# Substitutions in a minibinder against ribosomal-protein-alanine N-acetyltransferase

The target is ribosomal-protein-alanine N-acetyltransferase: MVKIEIRKAENSDLRDIANIWRRNIKTINTASDIARLYHYFKKYFLIAVIHKEKDRGKEEHGQGYDGYDVIGFVAGAVKDGHGHVSGIAVEREYRRKGIGSSLLRRLYEEFYNDGFERVTLEVRKSNKEAIRFYERQGFKPAFVIHGYYADGEDAIVYEKRFTFTDENPISHGKEGRVDGS

The starting binder, which serves as the first reference, is: MDEEELLKKVDELLEKIKGLSEEEKIKEIKKFAEEIGPDELRKFRDNNPSIGERLFELMIYAGFIEYPF

Predicted starting complex, target first:
């Protein structure tokens, strides 16, 4: 009935991305930080949208009606010759449906197609839910940065390397649940 | 600090970190960014297109752009 689509973000999605970011992530990021990230790394911004029932032949005619809700995002970047997951969130009521995994898989495709062989991210040492999620996605801990976050909390840097075969490298990260992680 | 002084410091940092491990790069970048401060870096980034991308990348390394899940 309800259909979830993963696609590249557009300028018109920035407000929704910023709102989801602020609702789901405690952060010192400003709206300017998020907009600048998008403007530099547009192709690495992906959203999950949910199409309402009117997508079944009841499409709105007329300006200003979308017929979908943004329910999640992933924001990627490139740093020092490799990919980076700069932000990821799925709205609480849509978690545990594989959406976070699907967002990451699409981001891996963009990185791989651009010739990158690995991706990193930072996670709060205390965020066990996110740690379990990333480990299930095939990320492995690489090192710890002491006092990384503004409040003094340590970060664990996680890394996933694309293991290249004649197959798509993201096939090693099977679609999985992202429940609570 | 003015724009020219910042650019010189950024160039010096980039040379200093060549050949360092990623962990060591992050430590040096964080030290550099903390000395300047996140609000000051945002100011230069937003008002200086010629170095905006580089400053933004440094801020990511420094943790001034936080990415929890």
């Amino acid at each position: 009935m309800v259909k979830i689509e993963i696609r590249k973000a557009e300028n018109s999605d920035l407000r929704d991305i910023a709102n989801i970011w602020r609702r789901n992530i405690k952060t010192i990021n400003t709206a300017s930080d998020i907009a600048r990230l998008y403007h530099y790394f547009k192709k690495y911004f992906l959203i999950a949208v949910i199409h309402k029932e009117k997508d079944r032949g009841k499409e709105e005619h007329g300006q200003g009606y979308d017929g979908y809700d943004v329910i999640g995002f992933v924001a990627g970047a490139v740093k020092d010759g490799h990919g980076h997951v700069s932000g990821i969130a799925v709205e609480r009521e849509y978690r545990r449906k594989g959406i976070g995994s699907s967002l990451l898989r699409r981001l891996y495709e963009e990185f791989y197609n651009d010739g990158f062989e690995r991706v990193t991210l930072e996670v709060r040492k205390s965020n066990k839910e996110a740690i379990r999620f990333y480990e299930r996605q095939g990320f492995k801990p690489a090192f710890v940065i002491h006092g990384y976050y503004a409040d003094g909390e340590d970060a664990i840097v996680y890394e996933k390397r694309f293991t290249f075969t004649d197959e798509n490298p993201i096939s090693h990260g099977k679609e999985g649940r992202v429940d609570g992680s | 600090m003015d724009e020219e002084e910042l650019l010189k410091k950024v160039d010096e940092l980039l040379e200093k970190i060549k050949g360092l491990s990623e962990e060591e790069k992050i430590k040096e970048i964080k030290k550099f960014a903390e000395e300047i401060g996140p609000d000051e870096l945002r100011k230069f980034r937003d008002n200086n297109p010629s170095i905006g991308e580089r400053l933004f990348e440094l801020m990511i390394y420094a943790g001034f752009i936080e990415y929890p899940f």

Every structure and change in binding described here comes from computational prediction, and none has been measured.

## R42Q, F56L and E66L

Binder Arg42 and Glu66 form salt bridges with target Asp33 and Arg124 respectively, while binder Phe56 lies against the target helix bearing Asp33, Arg36, Leu37 and Tyr40. What happens when both charges go and the ring becomes leucine?

The variant is predicted to bind worse. It has no reliable pose, so the loss of both salt bridges and some hydrophobic surface is only a plausible cause.

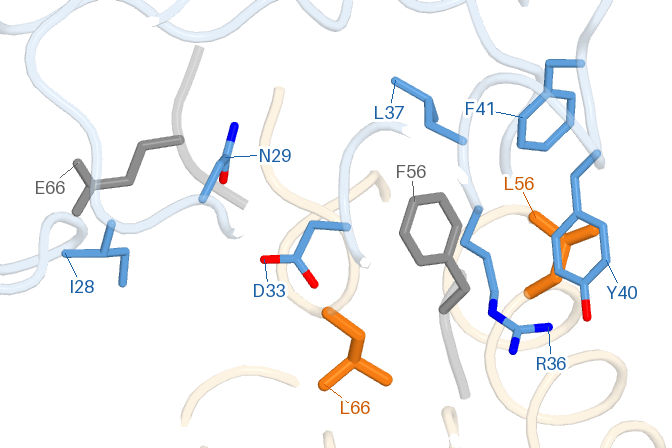
E66L and F56L overlaid on the earlier pose near target Asn29, Leu37 and Tyr40, with old side chains gray, new ones orange and target residues blue. Each close-up shows one of several predicted models, with close polar atoms joined by dashes; a bond that most other predictions lack is treated as absent in the text.

## E35K, K43D and E66K

Binder Glu35 and Lys43 have no steady target partners, whereas Glu66 pairs with target Arg124 and touches Tyr149. How does reversing all three charges fare?

Predicted binding is weaker, and the new contacts cannot be placed. Lysine at binder position 66 might repel target Arg124, although the other reversals could also contribute.

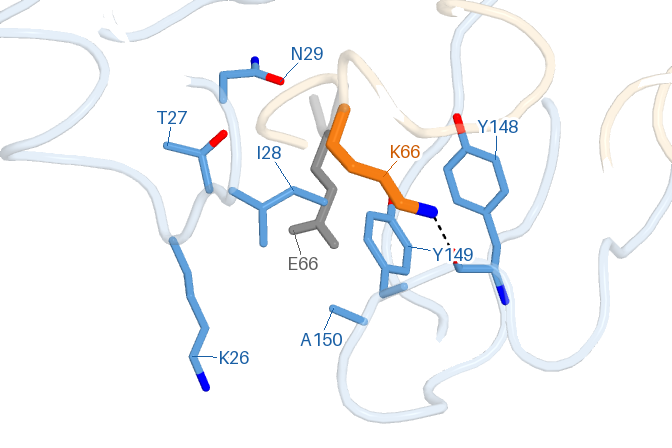
E66K near target Ile28, Tyr148 and Tyr149.

## Y61Q and F69L

Binder Tyr61 rests against target Lys79, and the binder's terminal Phe69 sits among target Ile88, Ala89, Ala130 and Phe133. What follows from replacing both rings?

This variant scores below the reference and has no dependable pose. Leucine remains hydrophobic but may fill that patch less fully, an effect that cannot be separated from the change at binder position 61.

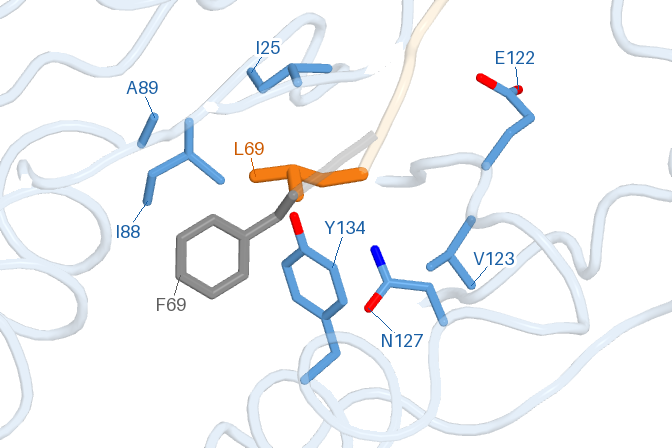
F69L beside target Ile88, Ala89 and Asn127.

## K25H and R45N

Binder Lys25 forms a salt bridge with target Asp80. Binder Arg45 forms another with target Asp33 and hydrogen-bonds to Ser32, but also lies near the target's positive Arg36. What do largely uncharged replacements do?

The pair is computed to be unfavorable. The binder's placement is uncertain, but giving up the salt bridges may cost more than easing the repulsion saves.

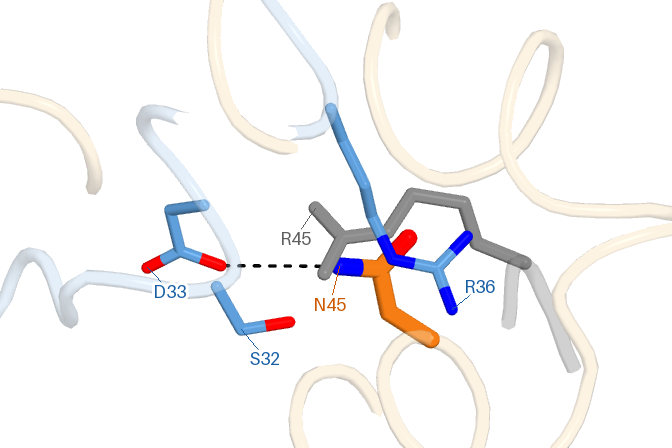
R45N with target Ser32, Asp33 and Arg36.

## I26W, Y61M and F69N

Ile26, in the binder's second helix, meets target Phe143, Ile145 and Tyr148. What if it grows to tryptophan, while binder Tyr61 and Phe69 give up the rings that touch target Lys79 and the Ile88 patch?

The combination is predicted to be deleterious, with no trustworthy pose to explain why. Polar asparagine would seem ill suited to a hydrophobic patch, and tryptophan's own effect is unknown.

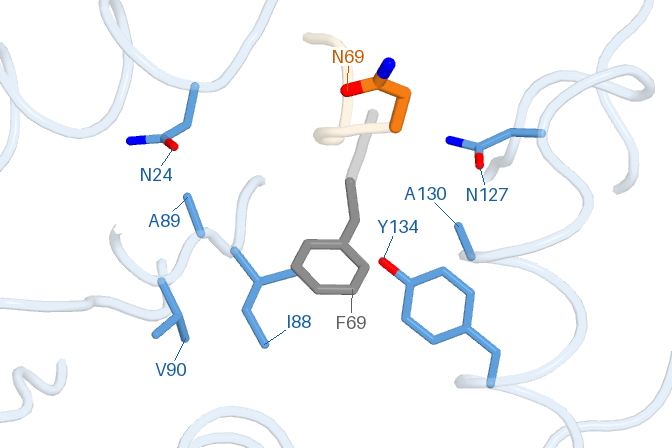
F69N near target Ile88, Ala89 and Ala130.

## I26Y, I65S and Y67P

Binder Ile26 faces the target's Phe143, Ile145 and Tyr148, while Ile65 and Tyr67 in the binder's tail touch target Asn29 and Gly87 respectively. How do tyrosine, serine and proline compare?

The variant is predicted to bind better and becomes the reference. In a shifted pose, binder Tyr26 lies against target Ile145 and Tyr148, binder Ser65 hydrogen-bonds to target Glu122 and touches Tyr148, and binder Pro67 grazes target Ile28 and Asn29. An aromatic ring on a hydrophobic surface and a small hydroxyl beside a carboxylate both make chemical sense, though no substitution can take the credit alone.

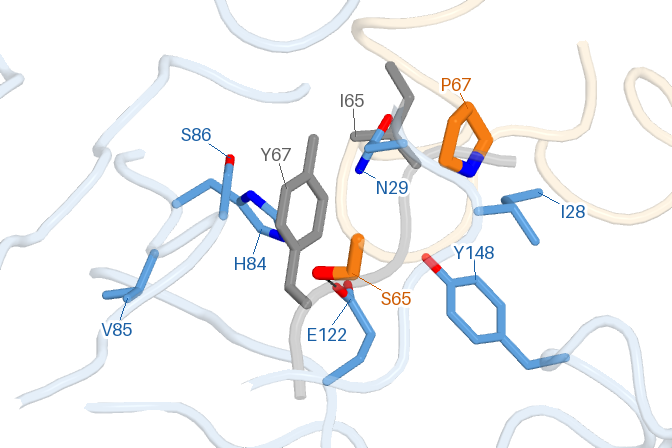
I65S and Y67P among target Ile28, Asn29, Glu122 and Tyr148.

## L7K, Y26I and S65I

Leu7, in the binder's first helix, makes no lasting target contact. What if it becomes lysine while binder Tyr26 and Ser65, partners of target Ile145 and Glu122, return to isoleucine?

Predicted binding is far weaker. The pose moves, leaving binder Ile26 on target Phe143 and Ile145, and binder Ile65 against target Asp33. Losing the hydrogen bond to target Glu122 may contribute. Binder Lys7 gains no partner, so any effect it has is probably indirect.

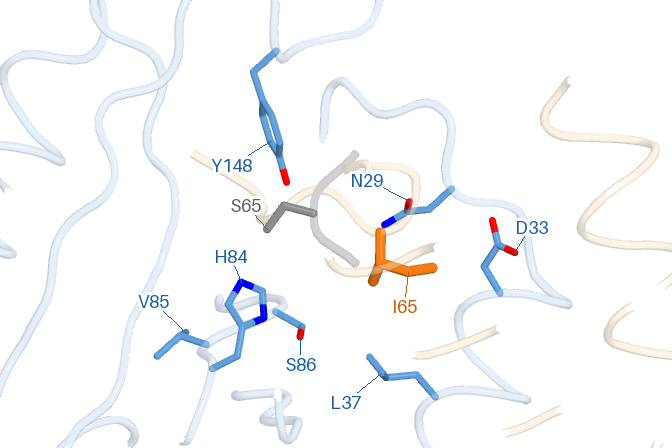
S65I near target Asn29, Asp33 and Tyr148.

## E22D and R42A

Binder Glu22 hydrogen-bonds to target His82 and pairs with Arg118, close to the target's negative Asp80. Binder Arg42 has no steady partner in the current reference. What does shortening both side chains do?

The variant scores below the reference. Binder Asp22 keeps target His82 and touches Phe143, but its salt bridge switches to target Lys79, while binder Ala42 stays out of contact. The reach of glutamate to target Arg118 may therefore matter.

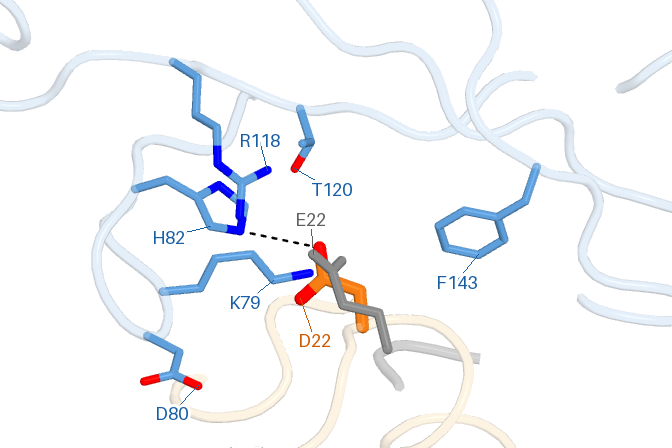
E22D among target Lys79, His82 and Arg118.

## E22D, Y26W and Y61R

Binder Glu22 engages target His82 and Arg118, binder Tyr26 covers target Ile145 and Tyr148, and binder Tyr61 touches target Asp80. How do a shorter acid, a larger ring and a positive charge fare together?

They are computed to be unfavorable. Binder Trp26 retains both of those partners, but binder Asp22 contacts only target Phe143, and binder Arg61 merely brushes target Asp80 without a salt bridge. Lost polar contacts at binder position 22 are again a likely contributor.

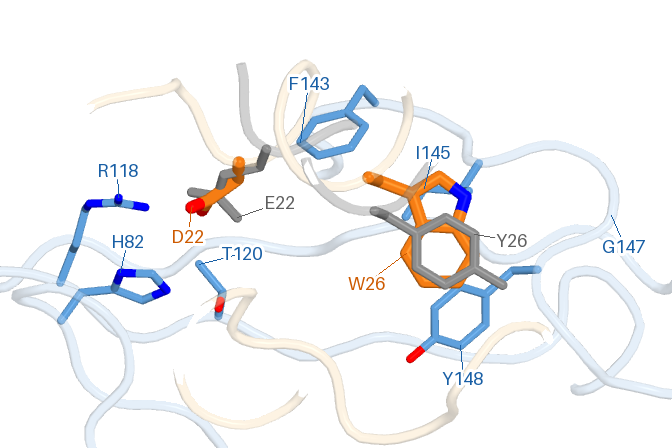
E22D and Y26W with target His82, Arg118, Ile145 and Tyr148.

## Y26I, Y61E and S65Y

Binder Tyr26 and Tyr61 lie by target Ile145 and Asp80, and binder Ser65 bonds to target Glu122. What if both rings are removed and a new one replaces the serine?

The set is predicted to be roughly neutral, so the reference stays. In a shifted pose, binder Tyr65 settles among target Leu37, Phe41, Ala77, Lys79 and His84 and hydrogen-bonds to the Val78 backbone. Binder Ile26 touches only target Tyr148, binder Glu61 has no steady partner, and binder Glu22 loses target His82 and Arg118. The new packing may offset these losses.

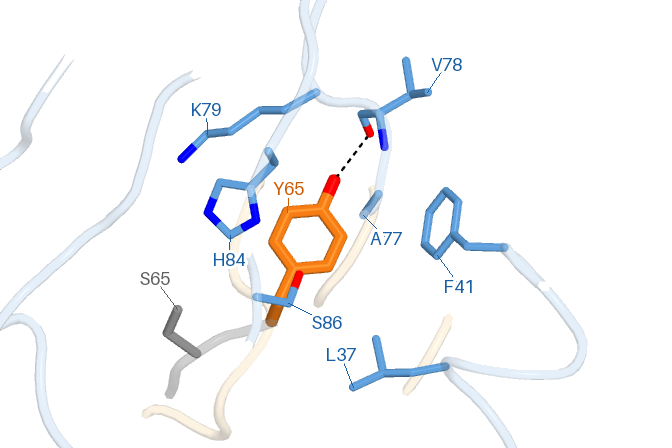
S65Y among target Leu37, Phe41, Val78 and His84.

## E22L, R42M and F56I

Binder Glu22 holds target His82 and Arg118, binder Arg42 is unpartnered, and binder Phe56 now meets target Arg36, Tyr40 and Phe41. What do nonpolar, nonaromatic side chains do here?

The variant is predicted to bind far worse and cannot be positioned reliably. Leucine cannot reproduce glutamate's polar bonds, and isoleucine may match the target's rings less well than phenylalanine does.

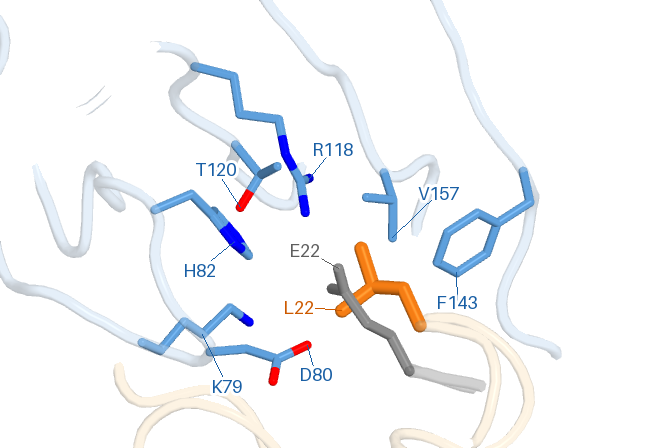
E22L near target His82, Arg118 and Phe143.

## E23K and Y26I

Binder Glu23 leans on target Phe143, one helical turn from binder Tyr26 on target Ile145 and Tyr148. What comes of reversing the charge and removing the ring?

Predicted binding is much weaker, and no convincing pose emerges. Loss of the tyrosine's broad surface is a reasonable suspect, but this pair alone cannot clear the lysine.

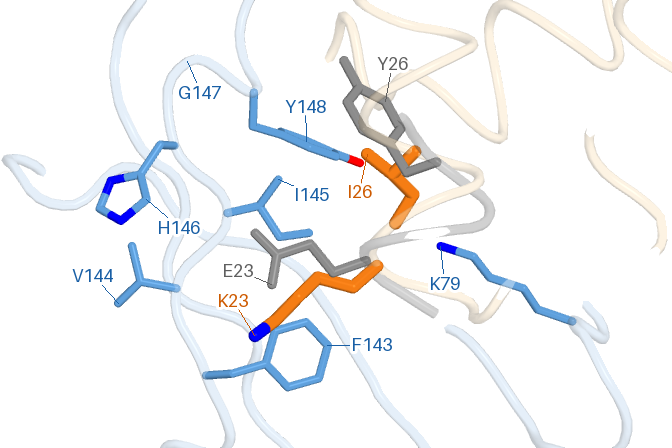
Y26I and E23K by target Phe143, Ile145 and Tyr148.

## Y26I and S65I

Binder Tyr26 and Ser65 both touch target Tyr148, and the serine also bonds to target Glu122. What if both revert, leaving Pro67 as the binder's only difference from the start?

This variant scores far below the reference, with its pose unresolved. Proline alone thus does not sustain the predicted gain: binder Tyr26, Ser65 or both contribute, and a large drop occurs even without L7K.

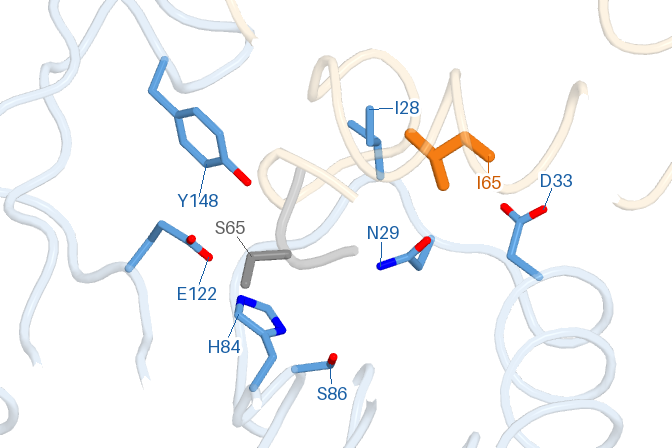
S65I overlaid on the earlier pose near target Asn29, Glu122 and Tyr148.

## E23K, E34K and A62S

Binder Glu23 touches target Phe143, binder Glu34 has no stable contact, and binder Ala62 skims target Lys79 and Tyr148. How do two lysines and a serine perform?

They are predicted to be beneficial, and this variant becomes the reference. Binder Lys23 still rests on target Phe143, binder Lys34 remains unpartnered, and the backbone of binder Ser62 hydrogen-bonds to target Tyr148. That bond or the altered overall charge may help. Since E23K is tolerated here, Y26I looks the likelier cause of the drop when those two are paired.

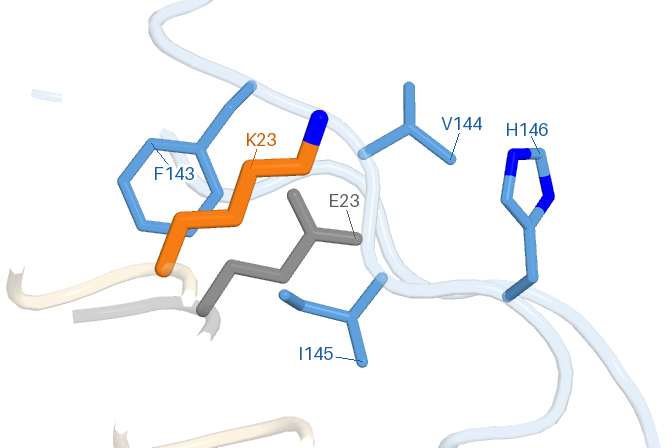
E23K beside target Phe143 and Ile145.

## V10I and D46E

Neither Val10 in the binder's first helix nor Asp46 in its third steadily contacts the target in this reference. What does adding one carbon to each do?

The result is computed to be strongly unfavorable. Binder Glu46 reaches target Thr30, and binder Ile10 remains out of contact. Elsewhere, binder Tyr26 loses target Glu122 and Val157, and binder Tyr61 loses target Asp80. These indirect losses may matter, but the contacts do not clearly explain so large a drop.

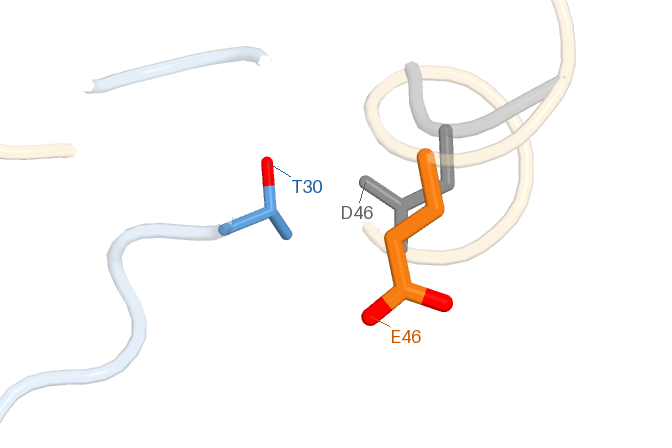
D46E near target Thr30, with the old binder overlaid on the new pose.

## R54K and I60K

In the binder's fourth helix, Arg54 lacks a steady partner and Ile60 only lightly contacts target Leu37, Phe41 and Lys79. What happens when both become lysine?

Predicted binding is stronger, and both substitutions are kept. Binder Lys54 has no regular contact, and binder Lys60 just reaches target Lys79 and Asp80. Binder Glu53 gains packing against target Tyr40, while binder Phe56 loses target Arg36 and Leu37. Loose attraction to target Asp80 is possible, but the contacts offer no clear explanation.

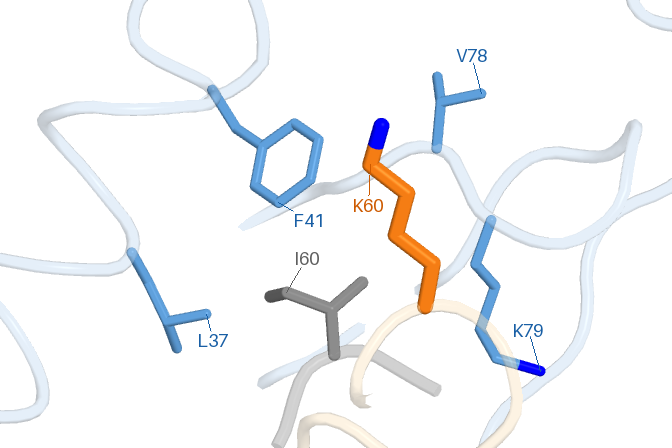
I60K near target Leu37, Phe41 and Lys79.

## The final design and what the target favors

The best design carries E23K, I26Y, E34K, R54K, I60K, A62S, I65S and Y67P. Its interface is confidently modelled, and it is predicted to bind far better than the start.

Its sequence is: MDEEELLKKVDELLEKIKGLSEKEKYKEIKKFAKEIGPDELRKFRDNNPSIGEKLFELMKYSGFSEPPF

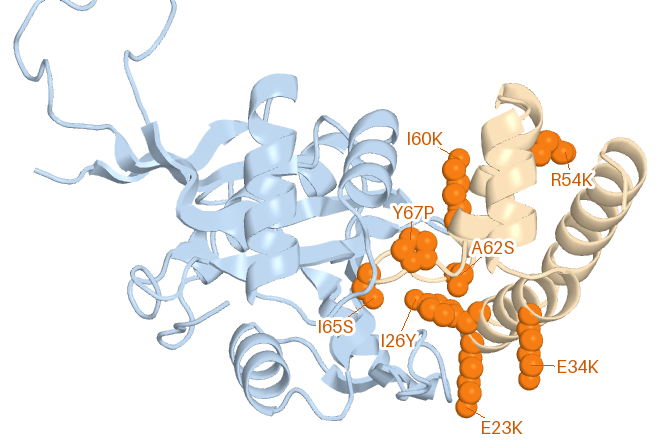
The final complex, with the target pale blue, the binder pale orange and side chains that differ from the start as orange spheres.

The predictions favor tyrosine at binder position 26, where it finally covers target Phe143, Ile145, Tyr148 and Val157 and hydrogen-bonds to Glu122. Nearby, they favor a full-length glutamate at binder position 22 for target Lys79, His82 and Arg118, with binder Lys25 pairing with target Asp80. Binder position 56 appears to suit an aromatic ring against target Tyr40 and Phe41.

In the binder's tail, a small hydroxyl at position 65 suits target Glu122, although tyrosine is tolerated in another pose. Binder Glu66 bonds to the target backbone at Ile28 and Ala150, and binder Phe64, never substituted, occupies the site lined by target Leu37, Phe41, Ala77, Lys79 and His84.

The predictions argue against isoleucine at both binder positions 26 and 65, shortening or neutralizing Glu22, removing the Phe56 ring or Glu66 charge, and the seemingly mild pair V10I and D46E. Because every variant combines substitutions, each single-position preference remains an inference.